Changes to a minibinder against a betaproteobacterial methylated-DNA--[protein]-cysteine S-methyltransferase

Target sequence: MAKHEKKYQARMSAPFAVLGIRTEEDWLTEIDYLPINTLLQKPDTPLAKEVCAQLRAYLLDPKFIFDLSLHISGTVHQRRVWQKIQEVPSGQTSSYAEIATVIHSAPRAVGRACGANKIPIIIPCHRIIAKDGGLGGFMNASEGNPLEIKRWLLKHESI

Starting binder: MGSFKSNDEAYDELKKNFGKAAKEFKKEEILDFLFELSPSKKKKLAEMANSKDKKKQIKLLKKLLKSSSKDRTNARKFIEKLIKEVEE

Here is the predicted structure of the unmutated complex.
Amino acid sequence: MAKHEKKYQARMSAPFAVLGIRTEEDWLTEIDYLPINTLLQKPDTPLAKEVCAQLRAYLLDPKFIFDLSLHISGTVHQRRVWQKIQEVPSGQTSSYAEIATVIHSAPRAVGRACGANKIPIIIPCHRIIAKDGGLGGFMNASEGNPLEIKRWLLKHESI
Amino acid sequence: MGSFKSNDEAYDELKKNFGKAAKEFKKEEILDFLFELSPSKKKKLAEMANSKDKKKQIKLLKKLLKSSSKDRTNARKFIEKLIKEVEE
């Protein structure tokens, strides 16, 4: 039984999920995919309001460029993967193998780092796919339906 | 343009312009600092790196330091070293 109070600074509706938003001071720290019928929560800080506004702008225009400071913990390898993923623009994809080559890693390790991404959408792990065009490895998701969310985001970006 | 296309490019520019500060840190530590900055803050960092105005440089760096999380001690130390190098 999870407590939702004080965990999120906002919970906002999207076509595929409710987005749970966590911020600390001036940083975005997490976006969680919550069930679509989750009770909404108005943003209670100026930063949470700005995050919601930018996410809504992206939902209206897939070419919207996020302008947010991030604070995300992870291993050195995870952070290198997330940094390279962030360079993939809307409307384009990269492969797990291509990312792995750039950072001297392996495709399965890149896939695991994608699954550990705590700020999806803004760190666009949905743009990383298998070389053959398939959606690639399955994310380590225990909540929602991440493959359907990935399909939605790619379709939204005209992929 | 006064913006970087990648964090690797930003790192190279910081190393070129602030070599004393940059050599005290691992490349990965500086890349982590850059990764957390919004695009707008990275643009201001690029303007600082290309400016000859020490007062403007210090003002931008102190603003970044004030907004830096206390839990990110390497980022804070790096910003402090940048300020020190500008003051020289």

All structures and effects were predicted by computation, not measured, and real binding may differ.

(1) Given Asn7→Ala and Lys41→Glu, the mutant was expected to fall far short of the baseline, the starting binder. No reliable complex emerged. Asn7, in helix 1, had only grazed the target, whereas Lys41, in helix 4, had hydrogen-bonded to target Ser69. Reversing the lysine's charge was a plausible, unisolated cause.

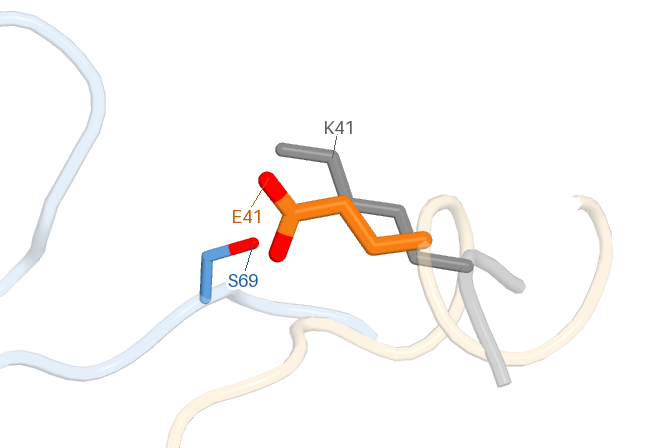
Lys41→Glu by target Ser69, overlaid on the earlier pose, with the old side chain gray, the new orange and target residues blue. These views use one predicted model apiece and draw its polar contacts as dashes; the text follows the consensus of the predictions, so the two can differ.

(2) Versus the baseline, Glu36→Gln with Pro39→Lys was predicted to bind worse. Gln36, in helix 3, kept the backbone hydrogen bond to target Leu70 but lost contact with target His71. In helix 4, Lys39 traded proline's packing on target Asp67 for a backbone hydrogen bond to it and packing on target Ile65. Binder Asp32 lost its salt bridge to target Arg80.

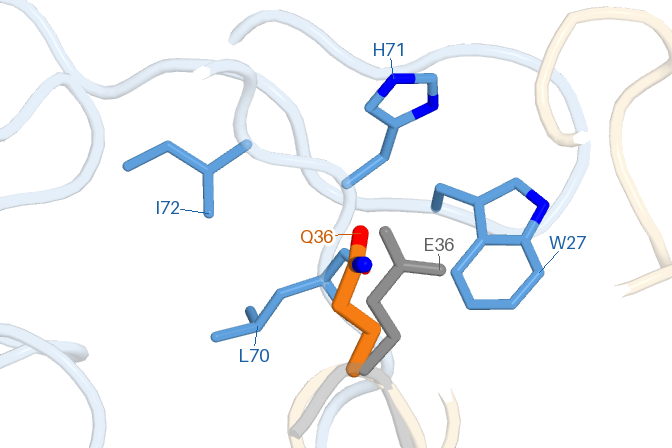
Glu36→Gln with target Trp27, Leu70, His71 and Ile72.

(3) In the Asn7→Arg, Phe35→Ile, Pro39→Thr mutant, the modelled interaction was greatly weakened, and no dependable pose remained. Phe35, in helix 3, had packed against target Ile72, Trp82, Gln83, Gln86 and Ile123. A smaller, branched isoleucine probably could not fill this partly hydrophobic site as the ring had.

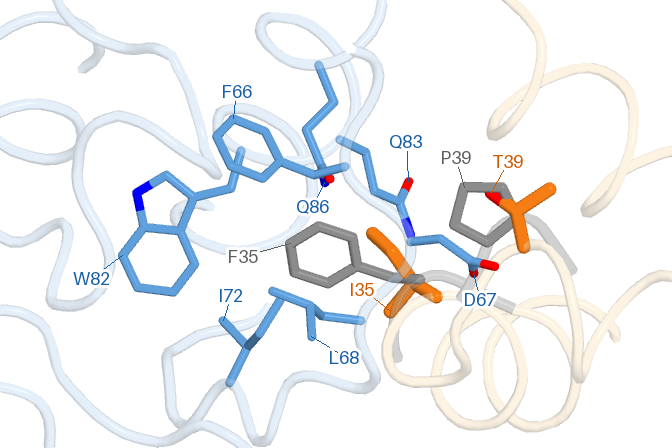
Phe35→Ile and Pro39→Thr with target Asp67, Ile72, Trp82 and Gln83.

(4) Incorporating Glu28→Arg and Asp32→Lys sharply reduced predicted affinity, leaving the pose unresolved. Both lay in helix 3, where Asp32 had formed salt bridges with target Arg79 and Arg80, and Glu28 had brushed the latter. Two positive charges facing these arginines likely turned attraction into repulsion.

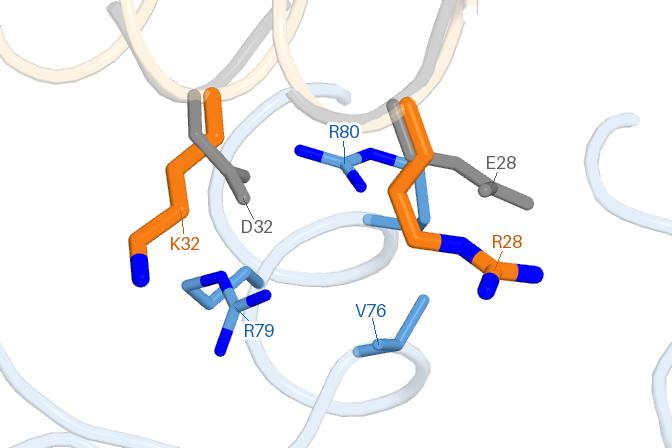
Glu28→Arg and Asp32→Lys, overlaid on the earlier pose, with target Val76, Arg79 and Arg80.

(5) Computed affinity following Glu36→Arg and Ser38→Phe turned out much lower, without a trustworthy pose. The small loop residue Ser38 had hydrogen-bonded to target Asp67 and nestled against target Leu68. Phenylalanine lacked the hydroxyl and may have crowded this spot, while Arg36 added positive charge near the target's arginines.

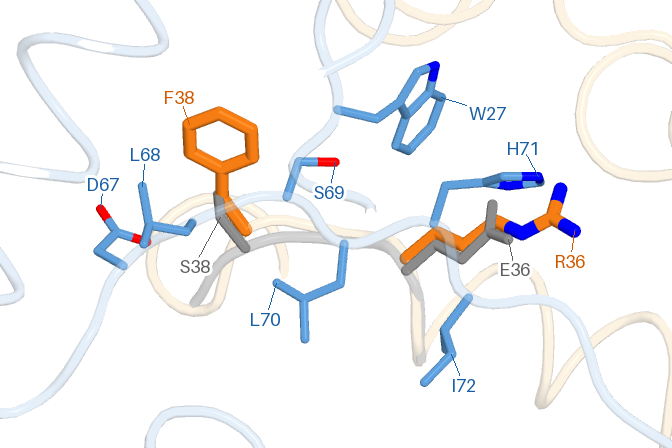
Glu36→Arg and Ser38→Phe with target residues Asp67 through Ile72.

(6) Given Leu31→Asn, Phe35→Met and Ser38→Thr, the mutant was expected to trail the baseline badly. It could not be placed with confidence. Leu31, in helix 3, had rested on target Arg80. Flexible methionine may have been a poor substitute for the ring, and threonine kept a hydroxyl but added bulk near target Asp67.

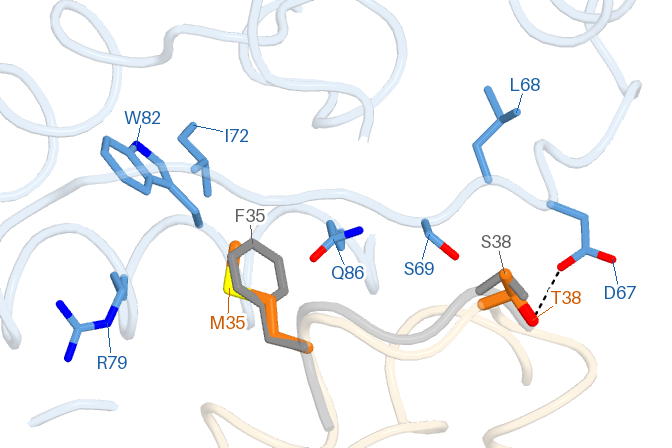
Phe35→Met and Ser38→Thr with target Asp67, Leu68, Ile72 and Trp82.

(7) Versus the baseline, the combination of Asp32→Ser, Phe35→Val and Ser69→Asn was predicted to bind far worse. Neutral Ser32 replaced both salt bridges with a hydrogen bond to target Arg79. Val35 reached target Ile72 and Gln83 but no longer Trp82, Gln86 or Ile123. A new hydrogen bond from loop residue Asn69 to target His71 apparently could not compensate.

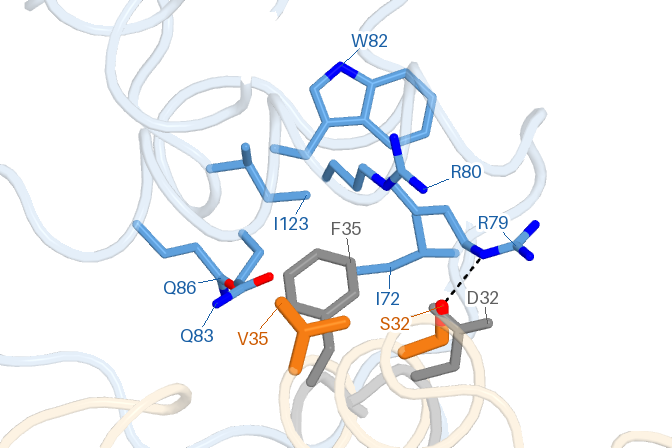
Phe35→Val and Asp32→Ser with target Ile72, Arg79, Arg80 and Trp82.

(8) In the Phe35→Gly, Ser40→Ala mutant, the computed interaction was severely weakened. Glycine left the ring's site nearly vacant and may also have loosened helix 3. Ala40, in helix 4, retained the backbone hydrogen bond to target Asp67 but lost the one made by serine's hydroxyl.

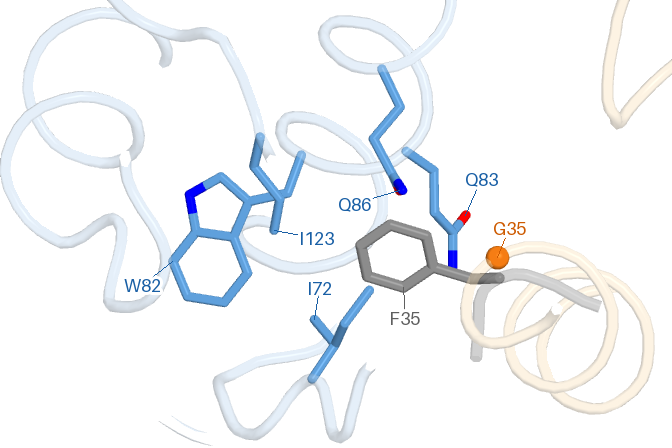
Phe35→Gly with target Ile72, Trp82, Gln83, Gln86 and Ile123.

(9) Incorporating Leu31→Gly and Glu36→Asp left predicted affinity about the same, and the baseline was retained. Gly31 gave up the packing on target Arg80, and binder Asp32 lost its salt bridge to that residue. Asp36 left target His71, kept the backbone bond to target Leu70 and formed a salt bridge with target Arg79, which may have offset the losses.

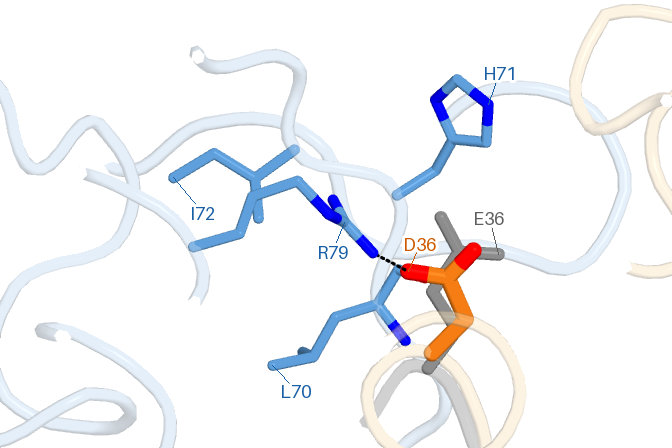
Glu36→Asp with target Leu70, His71, Ile72 and Arg79.

(10) Modelled affinity following Glu36→Asp and Arg72→Ile turned out far lower, and no credible pose was found. Because Asp36 had been tolerated in the previous mutant, suspicion fell on the loop change. Binder Arg72 had lain against target His71, and isoleucine offered neither its reach nor its charge.

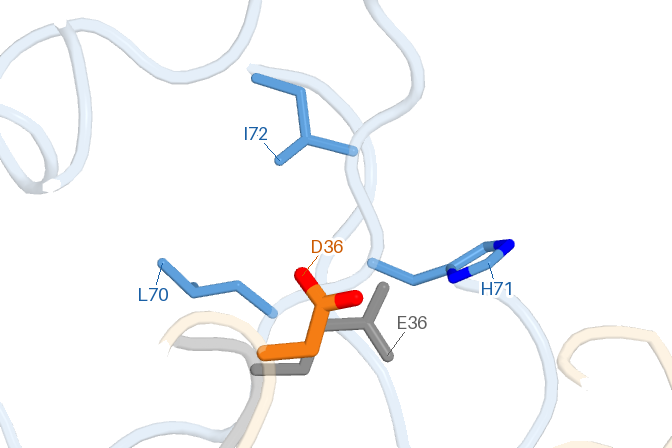
Glu36→Asp, overlaid on the earlier pose, with target Leu70, His71 and Ile72.

(11) Given Glu28→Asp and Glu36→Ser, the mutant was expected to surpass the baseline. Where Glu28 had made only glancing contact, the shorter Asp28 packed on target Val76 and formed a salt bridge with target Arg80, a plausible source of the gain. Ser36 kept just the backbone bond to target Leu70, suggesting that glutamate's side-chain contacts were dispensable. Binder Phe35 lost touch with target Gln86. This mutant became the baseline.

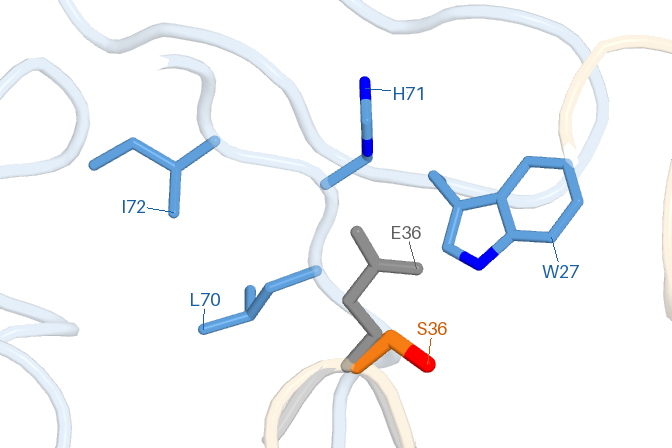
Glu36→Ser with target Trp27, Leu70, His71 and Ile72.

(12) Versus the new baseline, the mutant with Leu37→Ile, Pro39→Lys and Ser67→Gly was predicted to bind worse. Binder positions 37, in a loop, and 67, in helix 5, stayed at the fringe of the interface. Lys39 again shifted its packing from target Asp67 to Ile65, while binder Phe35 regained target Gln86. The contacts did not clearly explain the decline.

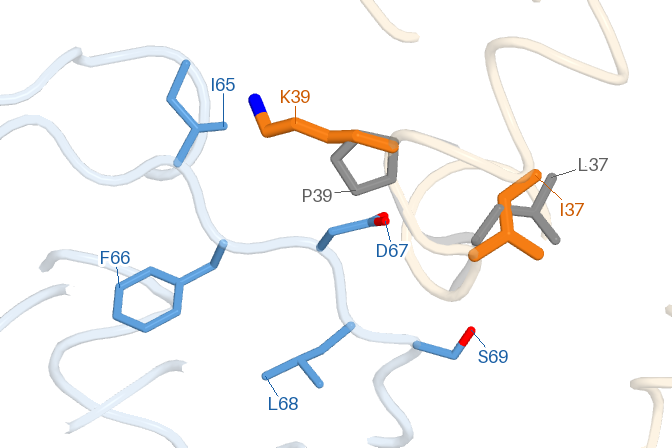
Pro39→Lys and Leu37→Ile with target residues Ile65 through Ser69.

(13) In the Asn7→Phe, Phe35→Val, Ser67→Val mutant, the predicted interaction was much weaker, with no reliable binding mode. In this baseline Asn7 had hydrogen-bonded to target Gln83, which a phenylalanine side chain could not do. Val35 again removed the central ring, the likeliest cause in view of the earlier mutants.

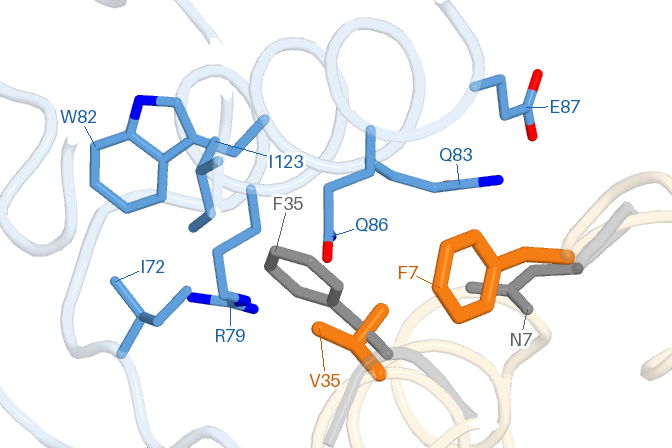
Phe35→Val and Asn7→Phe with target Ile72, Trp82, Gln83 and Glu87.

(14) Incorporating Glu13→Gln, Leu37→Met and Asp71→Gly boosted predicted affinity. Position 13, in helix 1, made no lasting target contact, and position 37 remained peripheral. Loop residue Asp71 had sat near the like-charged target Glu25, whereas Gly71 formed a backbone hydrogen bond to it. Binder Lys41 and Arg72 gained salt bridges to target Asp26, and binder Ser69 a hydrogen bond, while their loop gave up Arg72's contacts with target His71 and Ser69's with target Trp27. Relief of repulsion probably let the loop settle against this acidic patch, although Gly71 was not tested alone. All three changes were carried forward.

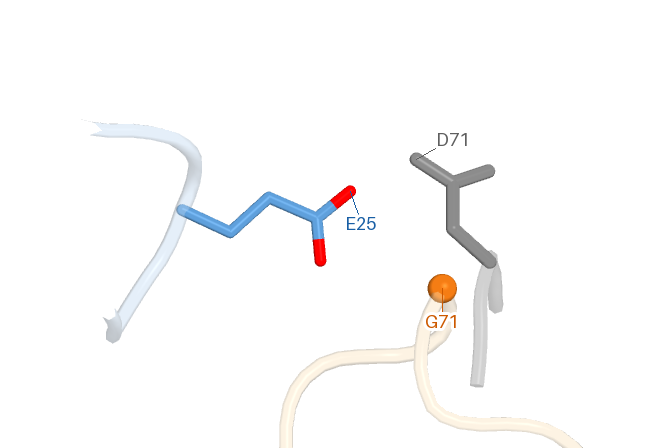
Asp71→Gly with target Glu25.

(15) Computed affinity following Ala10→Gly, Ala22→Val and Pro39→Arg turned out essentially unchanged, so the baseline stood. Positions 10 and 22, in helices 1 and 2, had no persistent target contacts. Arg39 added packing on target Ile65 and a backbone bond to target Asp67. Unlike lysine, it also kept proline's packing on Asp67, perhaps explaining why it was tolerated.

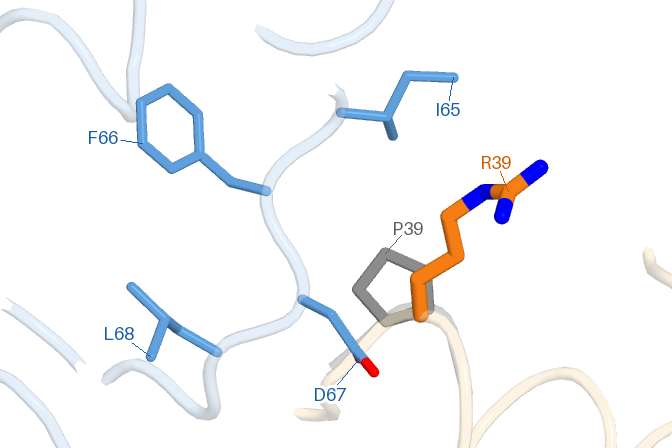
Pro39→Arg with target Ile65, Phe66, Asp67 and Leu68.

(16) Given Leu31→Asp, Ser40→Lys and Arg72→Tyr, the mutant was expected to fall far below the baseline. Tyr72 lost arginine's salt bridge to target Asp26 and its packing on target Trp27. Lys40 lost the side-chain hydrogen bond to target Asp67, and Asp31 no longer packed on target Arg80. The binder's Asp32 and Lys41 each lost a salt bridge too, suggesting a disturbance across the interface.

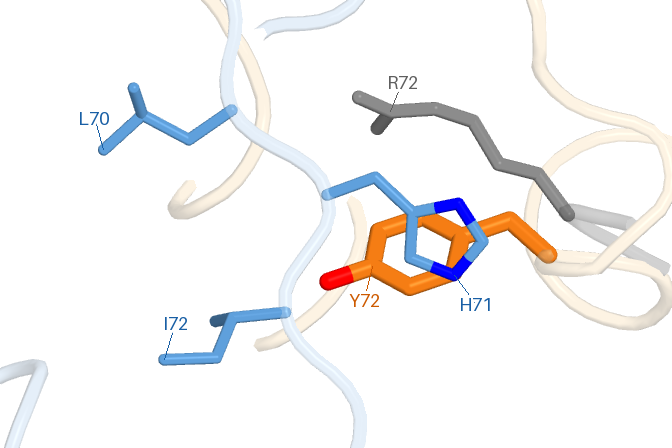
Arg72→Tyr with target Leu70, His71 and Ile72, the old binder overlaid on the new pose.

The best design was mutant 14, carrying Glu13→Gln, Glu28→Asp, Glu36→Ser, Leu37→Met and Asp71→Gly. It had a confidently modelled interface and was predicted to bind far better than the starting binder.

Final binder: MGSFKSNDEAYDQLKKNFGKAAKEFKKDEILDFLFSMSPSKKKKLAEMANSKDKKKQIKLLKKLLKSSSKGRTNARKFIEKLIKEVEE

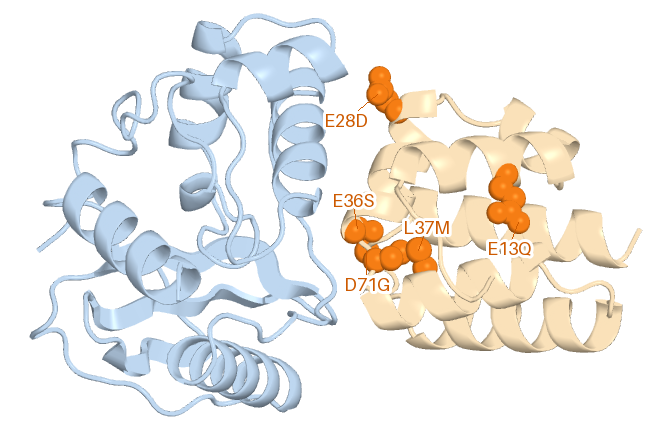
The final complex, with the target pale blue, the binder pale orange and side chains differing from the start as orange spheres.

Since changes always came in groups, the preferences at individual positions were inferred. The predictions favored an aromatic anchor, binder Phe35, against target Ile72, Trp82, Gln83, Gln86 and Ile123; every mutant lacking it fared far worse. They also favored matched charges, with binder Asp28 and Asp32 facing target Arg79 and Arg80, binder Asp8 facing target Lys84, and binder Lys41 and Arg72 facing target Asp26. Small hydroxyl side chains at binder positions 38 and 40 suited target Asp67, with proline or arginine at 39. Position 36 bonded to target Leu70 through its backbone, so serine sufficed, and glycine at 71 suited target Glu25. The predictions argued against positive charges facing the target's arginines, acidic residues at binder positions 41 and 71, bulk at 38 and 40, and loss of the binder's Phe35 or Arg72.